# Fitting a minibinder to a Thiodiazotropha diguanylate cyclase

The surface in question was a stretch of β-sheet and its flanking helices on a diguanylate cyclase from Thiodiazotropha, with aromatic, aliphatic and charged side chains close together. The binder was a 63-residue miniprotein. All structures and binding effects here came from computer predictions of the complex, not from measurements.

Target sequence, possibly a single domain: MEQAIHQANRTNTAFTLIIMDVDHFKKINDELGHEIGDQVLMQLGIFLKGFLRSSDKIFRIGGEEFLILLYNTDEASSIDIAEEIRKGIEDLSLIPDRTVTVSIGVAGLSSVRDWKQWMNVCDKSLYEAKNLGRNRVVACEG

Starting binder: QAFEELIEYIKDKGYTIIDDDIFDADDDFAVVLFKDEKGNLYLAILLYDEDTGTYVVSSVKIR

Predicted complex (target, then binder):
Amino acid sequence: MEQAIHQANRTNTAFTLIIMDVDHFKKINDELGHEIGDQVLMQLGIFLKGFLRSSDKIFRIGGEEFLILLYNTDEASSIDIAEEIRKGIEDLSLIPDRTVTVSIGVAGLSSVRDWKQWMNVCDKSLYEAKNLGRNRVVACEG
Amino acid sequence: QAFEELIEYIKDKGYTIIDDDIFDADDDFAVVLFKDEKGNLYLAILLYDEDTGTYVVSSVKIR
Repeated sequence: MEQAIHQANRTNTAFTLIIMDVDHFKKINDELGHEIGDQVLMQLGIFLKGFLRSSDKIFRIGGEEFLILLYNTDEASSIDIAEEIRKGIEDLSLIPDRTVTVSIGVAGLSSVRDWKQWMNVCDKSLYEAKNLGRNRVVACEG
Repeated sequence: QAFEELIEYIKDKGYTIIDDDIFDADDDFAVVLFKDEKGNLYLAILLYDEDTGTYVVSSVKIR
């Protein structure tokens, strides 16, 4: 009885991890220069910060990768949010006469005790988004 | 307070904090992005566990 309540409490807080990668970012830098590439990344950070709630966390974790942690948000809702982000970025016209897109991997946390696999599933999802043709959201099953 | 102790612990180990975000409206949740001395990137999540009345820290290597 207390064990069931304890486990229910641990699974009541929903977290979802999102990893976003800018499609063909090396090509942007190679063709337009690193200053333009840096401006694209800065504008993406501003867009994400303005789109998400204060309880959600956004980190830049690589040259062109962003990590987003959605607080108290299940995977299904997070897929919808990620799709809104993807579409919003596609529509931003960050570079004149060039569409910038992103590939997104989504992984909901199934339990607190499985934190080590959480990142691996999200990475797999991002990898599949790129392999399927980029400019899309994928959520693989763990 | 528990978040500040986590930050000091990380700094005392010689790790580099990249980004931290204290959610002032709710002390039950905090996130830290940091690098260890080898350059591995980690995300640490601090959660208040109502069942134990204590804070729990979970970390995951991300890059």

Each variant was compared with the current lead, the best design up to that point. The starting binder had no reliable pose on the target, so its residues had no contacts to speak of.

## The binder's strands and the loop after the first

The first variant combined Asp19Asn in the binder's first strand with Arg63Ile at the end of its fourth. The pair was predicted to weaken binding. The pose remained uncertain, leaving no contacts to show whether either lost charge was responsible.

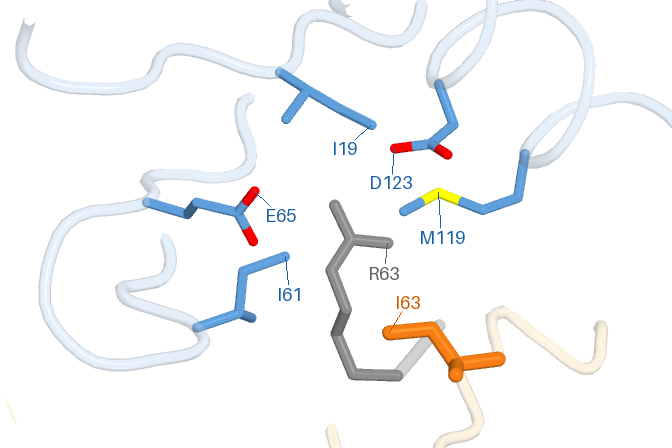
Arg63Ile near target Ile61, Glu65 and Asp123, with the old side chain in gray, the new one in orange and target residues in blue. Only one of the repeated predictions is pictured each time, with dashes for its possible hydrogen bonds; a bond that most other predictions lack is treated as absent in the text.

Ser58Gln lengthened a polar side chain in the fourth strand. Predicted binding held level. Gln58 did rest against target Trp115, but that was apparently too little to matter, and the swap was not kept.

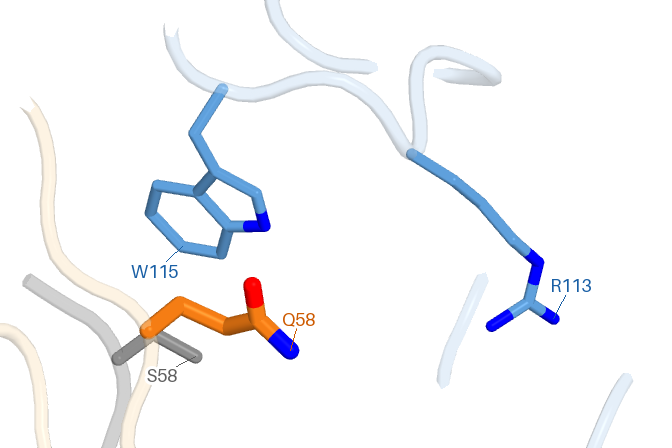
Ser58Gln with target Arg113 and Trp115.

Asp21Glu extended an acid in the first strand by one carbon. It was predicted to leave binding about the same, and the binder still had no definite placement.

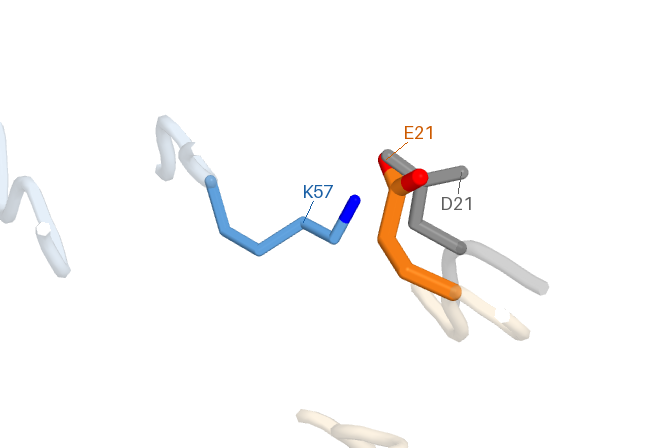
Asp21Glu with target Lys57.

Phe23Asn made a loop residue polar, while Ile45Val trimmed the third strand. Together they neither stabilized nor destabilized the modelled complex, whose pose stayed unresolved.

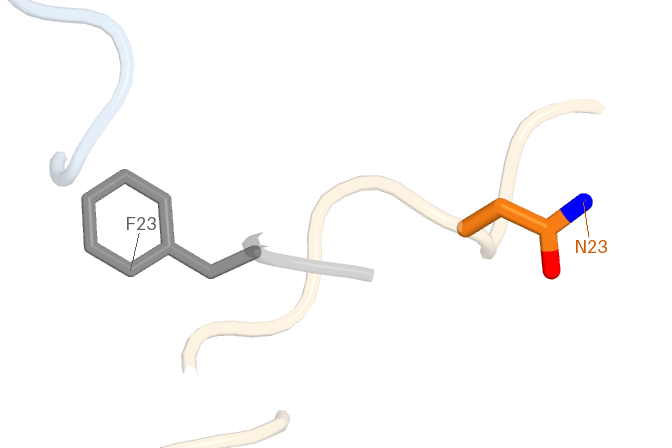
Phe23Asn, with the old binder overlaid on the new pose and no target residue near enough to draw.

Asp21Asn removed a first-strand charge, and Lys61Arg exchanged one base for another in the fourth strand. Predicted binding hardly moved, and no dependable contacts emerged.

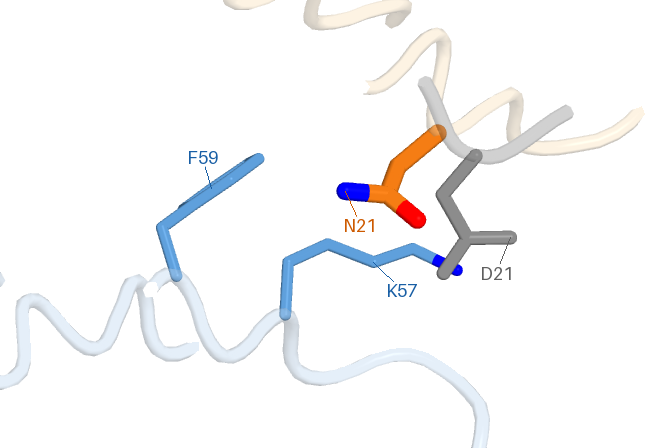
Asp21Asn with target Lys57 and Phe59.

Ile62Val took a methyl group off the fourth strand. The predicted stability of the complex was essentially unchanged, with the docking as doubtful as before.

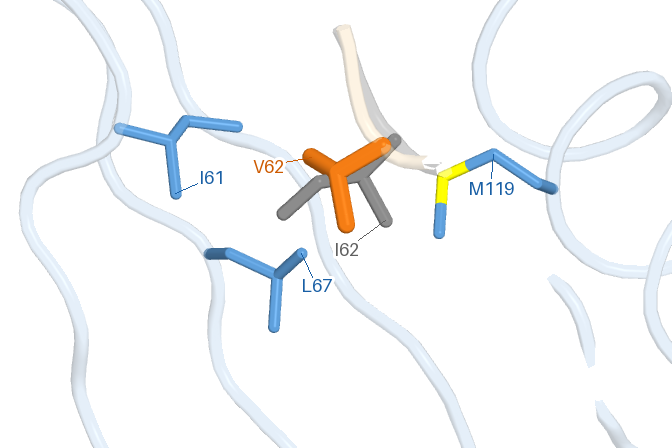
Ile62Val with target Ile61, Leu67 and Met119.

Ile45Met put a flexible side chain in place of a branched one in the third strand. This made no real difference to predicted binding and did not settle the pose.

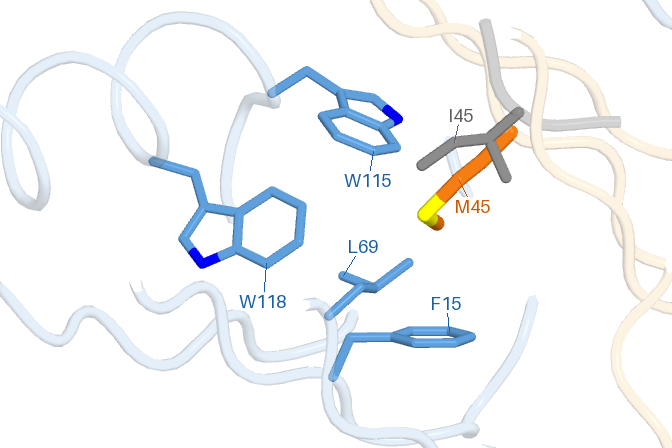
Ile45Met with target Phe15, Leu69, Trp115 and Trp118.

Asp21Ala cut back the first-strand acid, and Val60Ile enlarged a fourth-strand hydrophobe. The prediction was again for similar binding. Without a trustworthy pose, such ties said little about what these positions preferred.

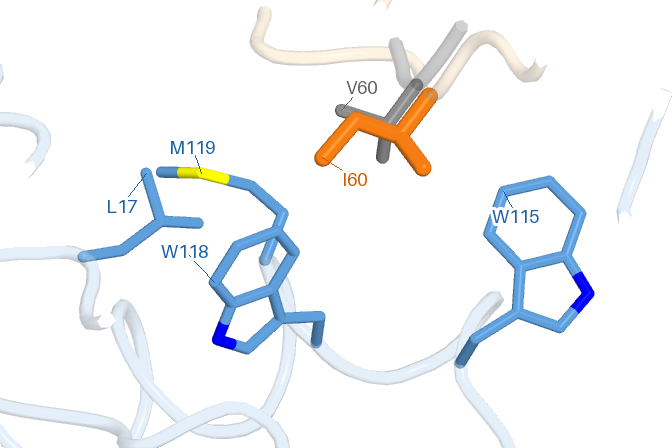
Val60Ile with target Leu17, Trp115, Trp118 and Met119.

Ile22Glu put an acid in the loop after the first strand, and Val31Ala shrank a side chain in the second. This variant was predicted to strengthen binding and became the current lead. The binder now had a defined position, with Ala31 against target Phe59 and Glu22 just grazing target Lys57. The smaller alanine may have let the sheets approach, and the acid may have suited the nearby lysine, but neither swap was tested alone.

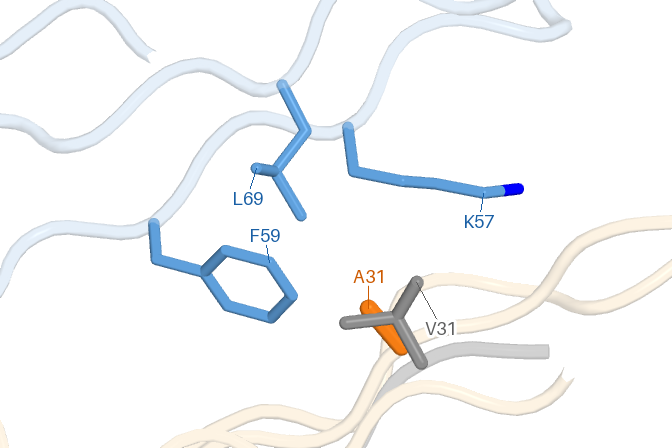
Val31Ala with target Lys57, Phe59 and Leu69.

## Around target Phe15 and the N-terminal segment

Phe29Val removed a second-strand ring that lay against target Phe15, Lys57, Leu69 and Tyr71. Binding was predicted to stay about level, so the lead stood. Val29 kept Phe15 and Tyr71 and made a backbone hydrogen bond to Lys57. As the pose shifted, binder Glu22, Asp24 and Asp27 engaged target Lys57, Ser54 and Ser55, respectively, while binder Leu43, Leu47 and Asp49 lost contacts. The gains and losses seemed to cancel.

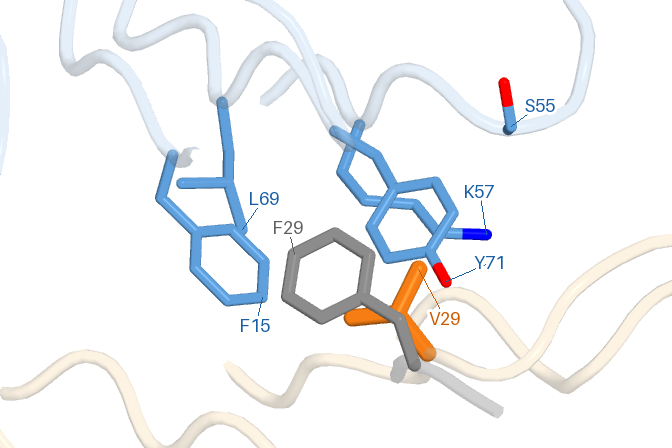
Phe29Val with target Phe15, Ser55, Lys57, Leu69 and Tyr71.

Ser58Asn replaced a serine that hydrogen-bonded to the backbone of target Met1 and Ala4 and touched Met1 and Trp115. The modelled complex was about as stable as before. Asn58 sat against Ala4 and Trp115 without those hydrogen bonds, and binder Leu47 left Ala4, suggesting that these interactions contributed little.

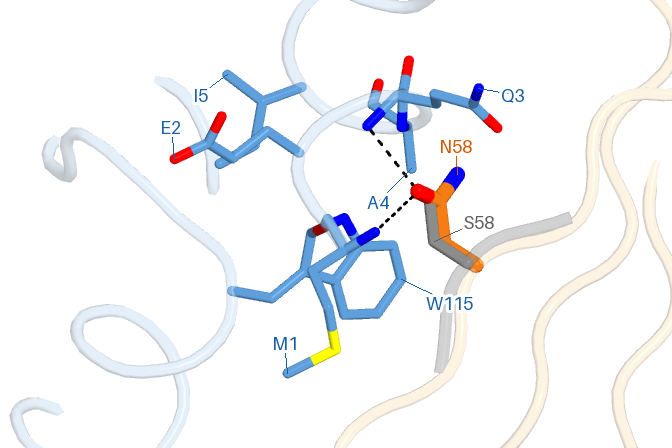
Ser58Asn with target Met1, Ala4 and Trp115.

Glu50Arg and Asp51Ser changed a binder loop in which Glu50 brushed target Gln7 and Asp51 formed a salt bridge with target Arg10. No appreciable change in binding was predicted. Neither new residue held a steady contact, and binder Leu47 again lost Ala4. The salt bridge was probably worth little, as is common for exposed charge pairs.

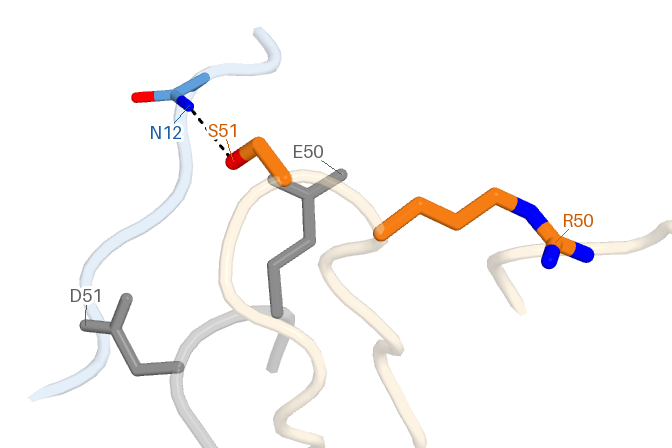
Asp51Ser and Glu50Arg near target Asn12, with the old binder overlaid on the new pose.

## Around target Phe59, Ile61 and Leu67

Leu43Tyr and Tyr48Leu both altered the third strand. Leu43 had nestled among target Phe59, Leu67 and Leu69, whereas Tyr48 only skimmed Gln7. The pair was predicted to destabilize the complex severely, and the defined pose disappeared. Forcing a larger ring with a hydroxyl into that greasy patch was a plausible cause, though a role for Tyr48Leu could not be excluded.

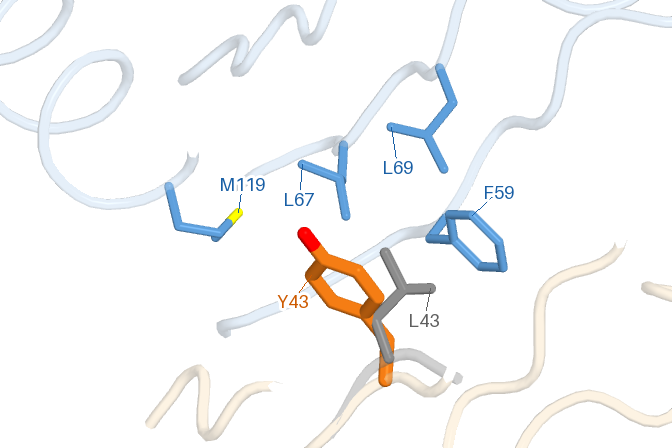
Leu43Tyr with target Phe59, Leu67, Leu69 and Met119.

Leu41Phe enlarged a third-strand residue resting on target Ile61, and Arg63Thr removed the arginine that bridged to target Glu65 and Asp123. Predicted binding weakened sharply, with no reliable pose left. Crowding at Ile61, loss of the salt bridges, or both could have accounted for it.

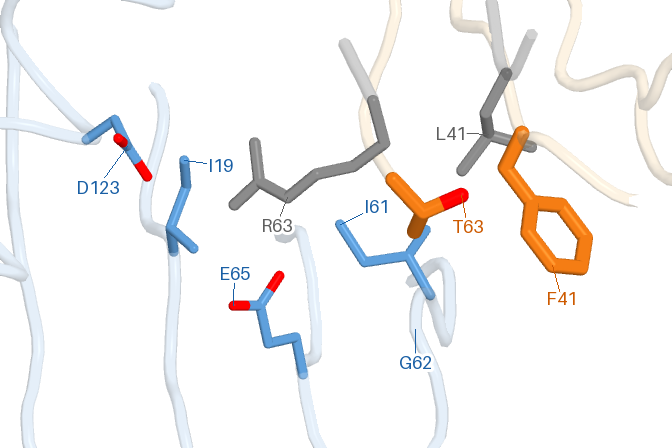
Arg63Thr and Leu41Phe with target Ile19, Ile61, Glu65 and Asp123.

## From target Trp115 across to Lys57

Phe29Val returned, paired with Leu47Phe in the third strand. In the current lead, Phe29 touched target Phe15, Lys57, Leu69 and Tyr71, and Leu47 touched Ala4 and Phe15. The combination was predicted to strengthen binding greatly, and both swaps were carried forward.

In the shifted pose, Phe47 reached target Thr11, Phe15 and Trp115, while Val29 met Phe15, Ser55 and Tyr71 and made its backbone hydrogen bond to Lys57. Binder Asp27 and Ala31 also engaged Lys57, and Ile45 gained Phe15, although Leu43 lost Leu67 and Leu69 and Asp49 lost Gln7. Because Phe29Val alone had been neutral, the gain pointed to Phe47, whose ring probably filled the space between the target's aromatics better. Whether it needed Val29 to do so went untested.

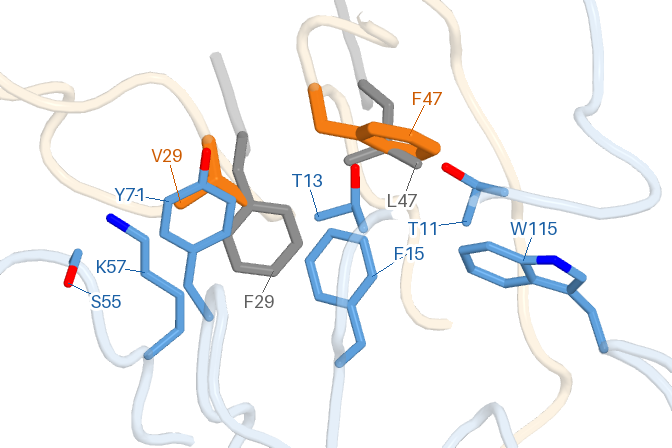
Phe29Val and Leu47Phe with target Thr11, Phe15, Ser55, Lys57, Tyr71 and Trp115.

Asp20Tyr replaced a first-strand acid that had no steady target contact. The swap was predicted to stabilize the complex and joined the lead. Tyr20 made only glancing contact with target Phe59, but binder Asp24 gained Ser54, Val29 gained packing against Lys57, and Phe47 gained Ala8. The benefit may have been indirect, since tyrosine suits a β-strand better than aspartate does and the swap thinned a cluster of acids.

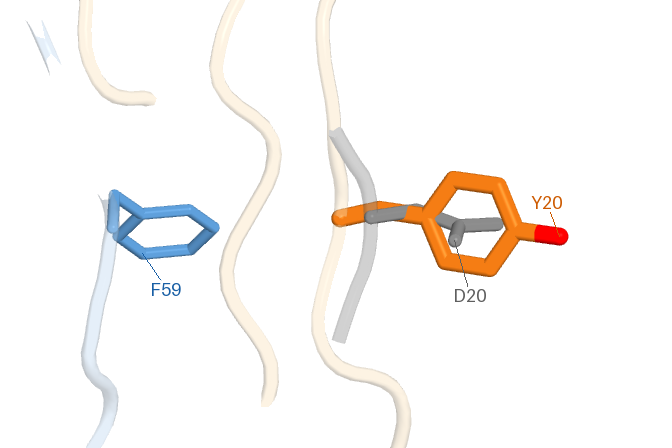
Asp20Tyr with target Phe59.

Phe23Leu changed a loop residue that made no lasting contact with the target. The prediction was for weaker binding, and the swap was dropped. Leu23 did reach target Ser55, Leu69 and Tyr71, and in the altered pose binder Asp19 paired with Lys57 and Asp24 met Tyr71. However, binder Asp21 lost both its Lys57 salt bridge and Phe59, and Tyr9 lost Met1. The new contacts seemed to cost a better overall seating.

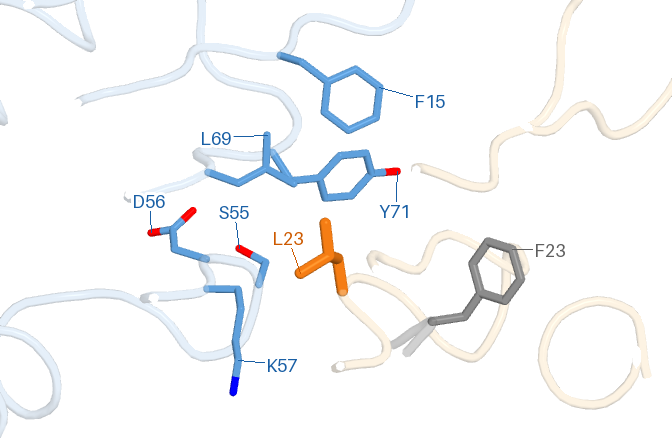
Phe23Leu near target Ser55, Lys57, Leu69 and Tyr71, with the old binder overlaid on the new pose.

## The binder's helix and fourth strand

Ala2Leu, at a helix position with no steady target contact, was combined with Ser58Gln, where the serine lay against target Trp115. Together they were predicted to destabilize the complex. Leu2 found no partner, and Gln58 stayed on Trp115. Binder Phe47 picked up Thr13, but Tyr9 lost Met1, Asp21 lost Phe59 and Ile45 lost Trp115. This variant could not separate the two swaps.

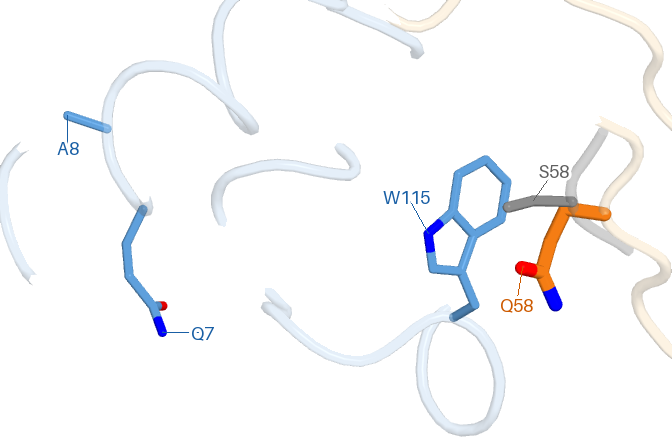
Ser58Gln with target Gln7, Ala8 and Trp115.

Ala2Leu was then made by itself, replacing the same noncontacting alanine. It too was predicted to weaken binding, so Gln58 was not needed to explain the previous result. Leu2 again held no steady contact. Binder Tyr9, Phe47 and Asp49 gained target Ile5, Thr13 and Thr11, respectively, while Asp21 lost Phe59, Val29 lost packing against Lys57 and Phe47 lost Ala8. The contacts did not reveal how the leucine caused this rearrangement.

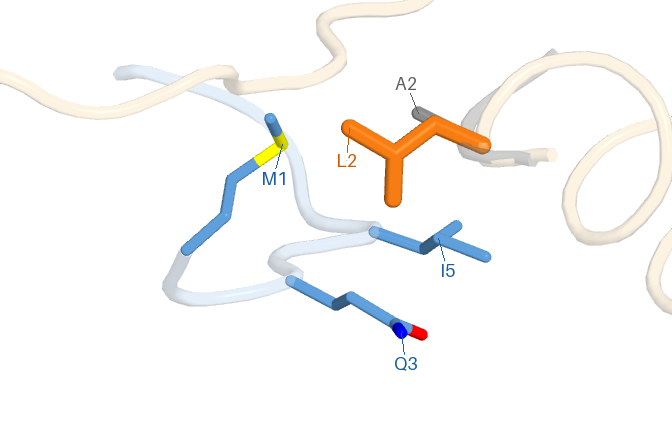
Ala2Leu with target Met1, Gln3 and Ile5.

## What this surface asked of a binder

The best design carried Asp20Tyr, Ile22Glu, Phe29Val, Val31Ala and Leu47Phe. It had a confidently modelled interface and was predicted to bind far more strongly than the starting binder.

Final binder: QAFEELIEYIKDKGYTIIDYDEFDADDDVAAVLFKDEKGNLYLAILFYDEDTGTYVVSSVKIR

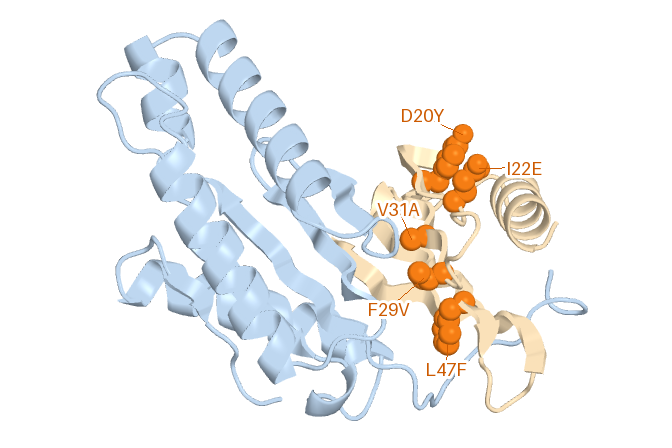
The whole final complex, with the target in pale blue, the binder in pale orange and side chains changed from the start as orange spheres.

The predictions favored a hydrophobic sheet face with side chains sized to fit. The best-supported choice was an aromatic at binder position 47, against target Ala8, Thr11 and Phe15. Compact residues at 29 and 31 suited the area around target Lys57 and Phe59, though neither was shown to help alone. Aliphatic residues covered the rest: binder Leu33, Leu41 and Leu43 lay over target Phe59, Ile61 and Leu67, while Ile45 and Val60 met Trp115 and Trp118, and Ile62 reached Met119.

At the rim, the favored design matched charges, with binder Asp21 opposite target Lys57 and Arg63 opposite Glu65 and Asp123. The predictions also preferred tyrosine to aspartate at binder position 20, despite little direct contact.

They argued against leucine at binder positions 2 and 23. Aromatics at 41 or 43 and removal of Arg63 also looked risky, although each was seen only alongside another swap.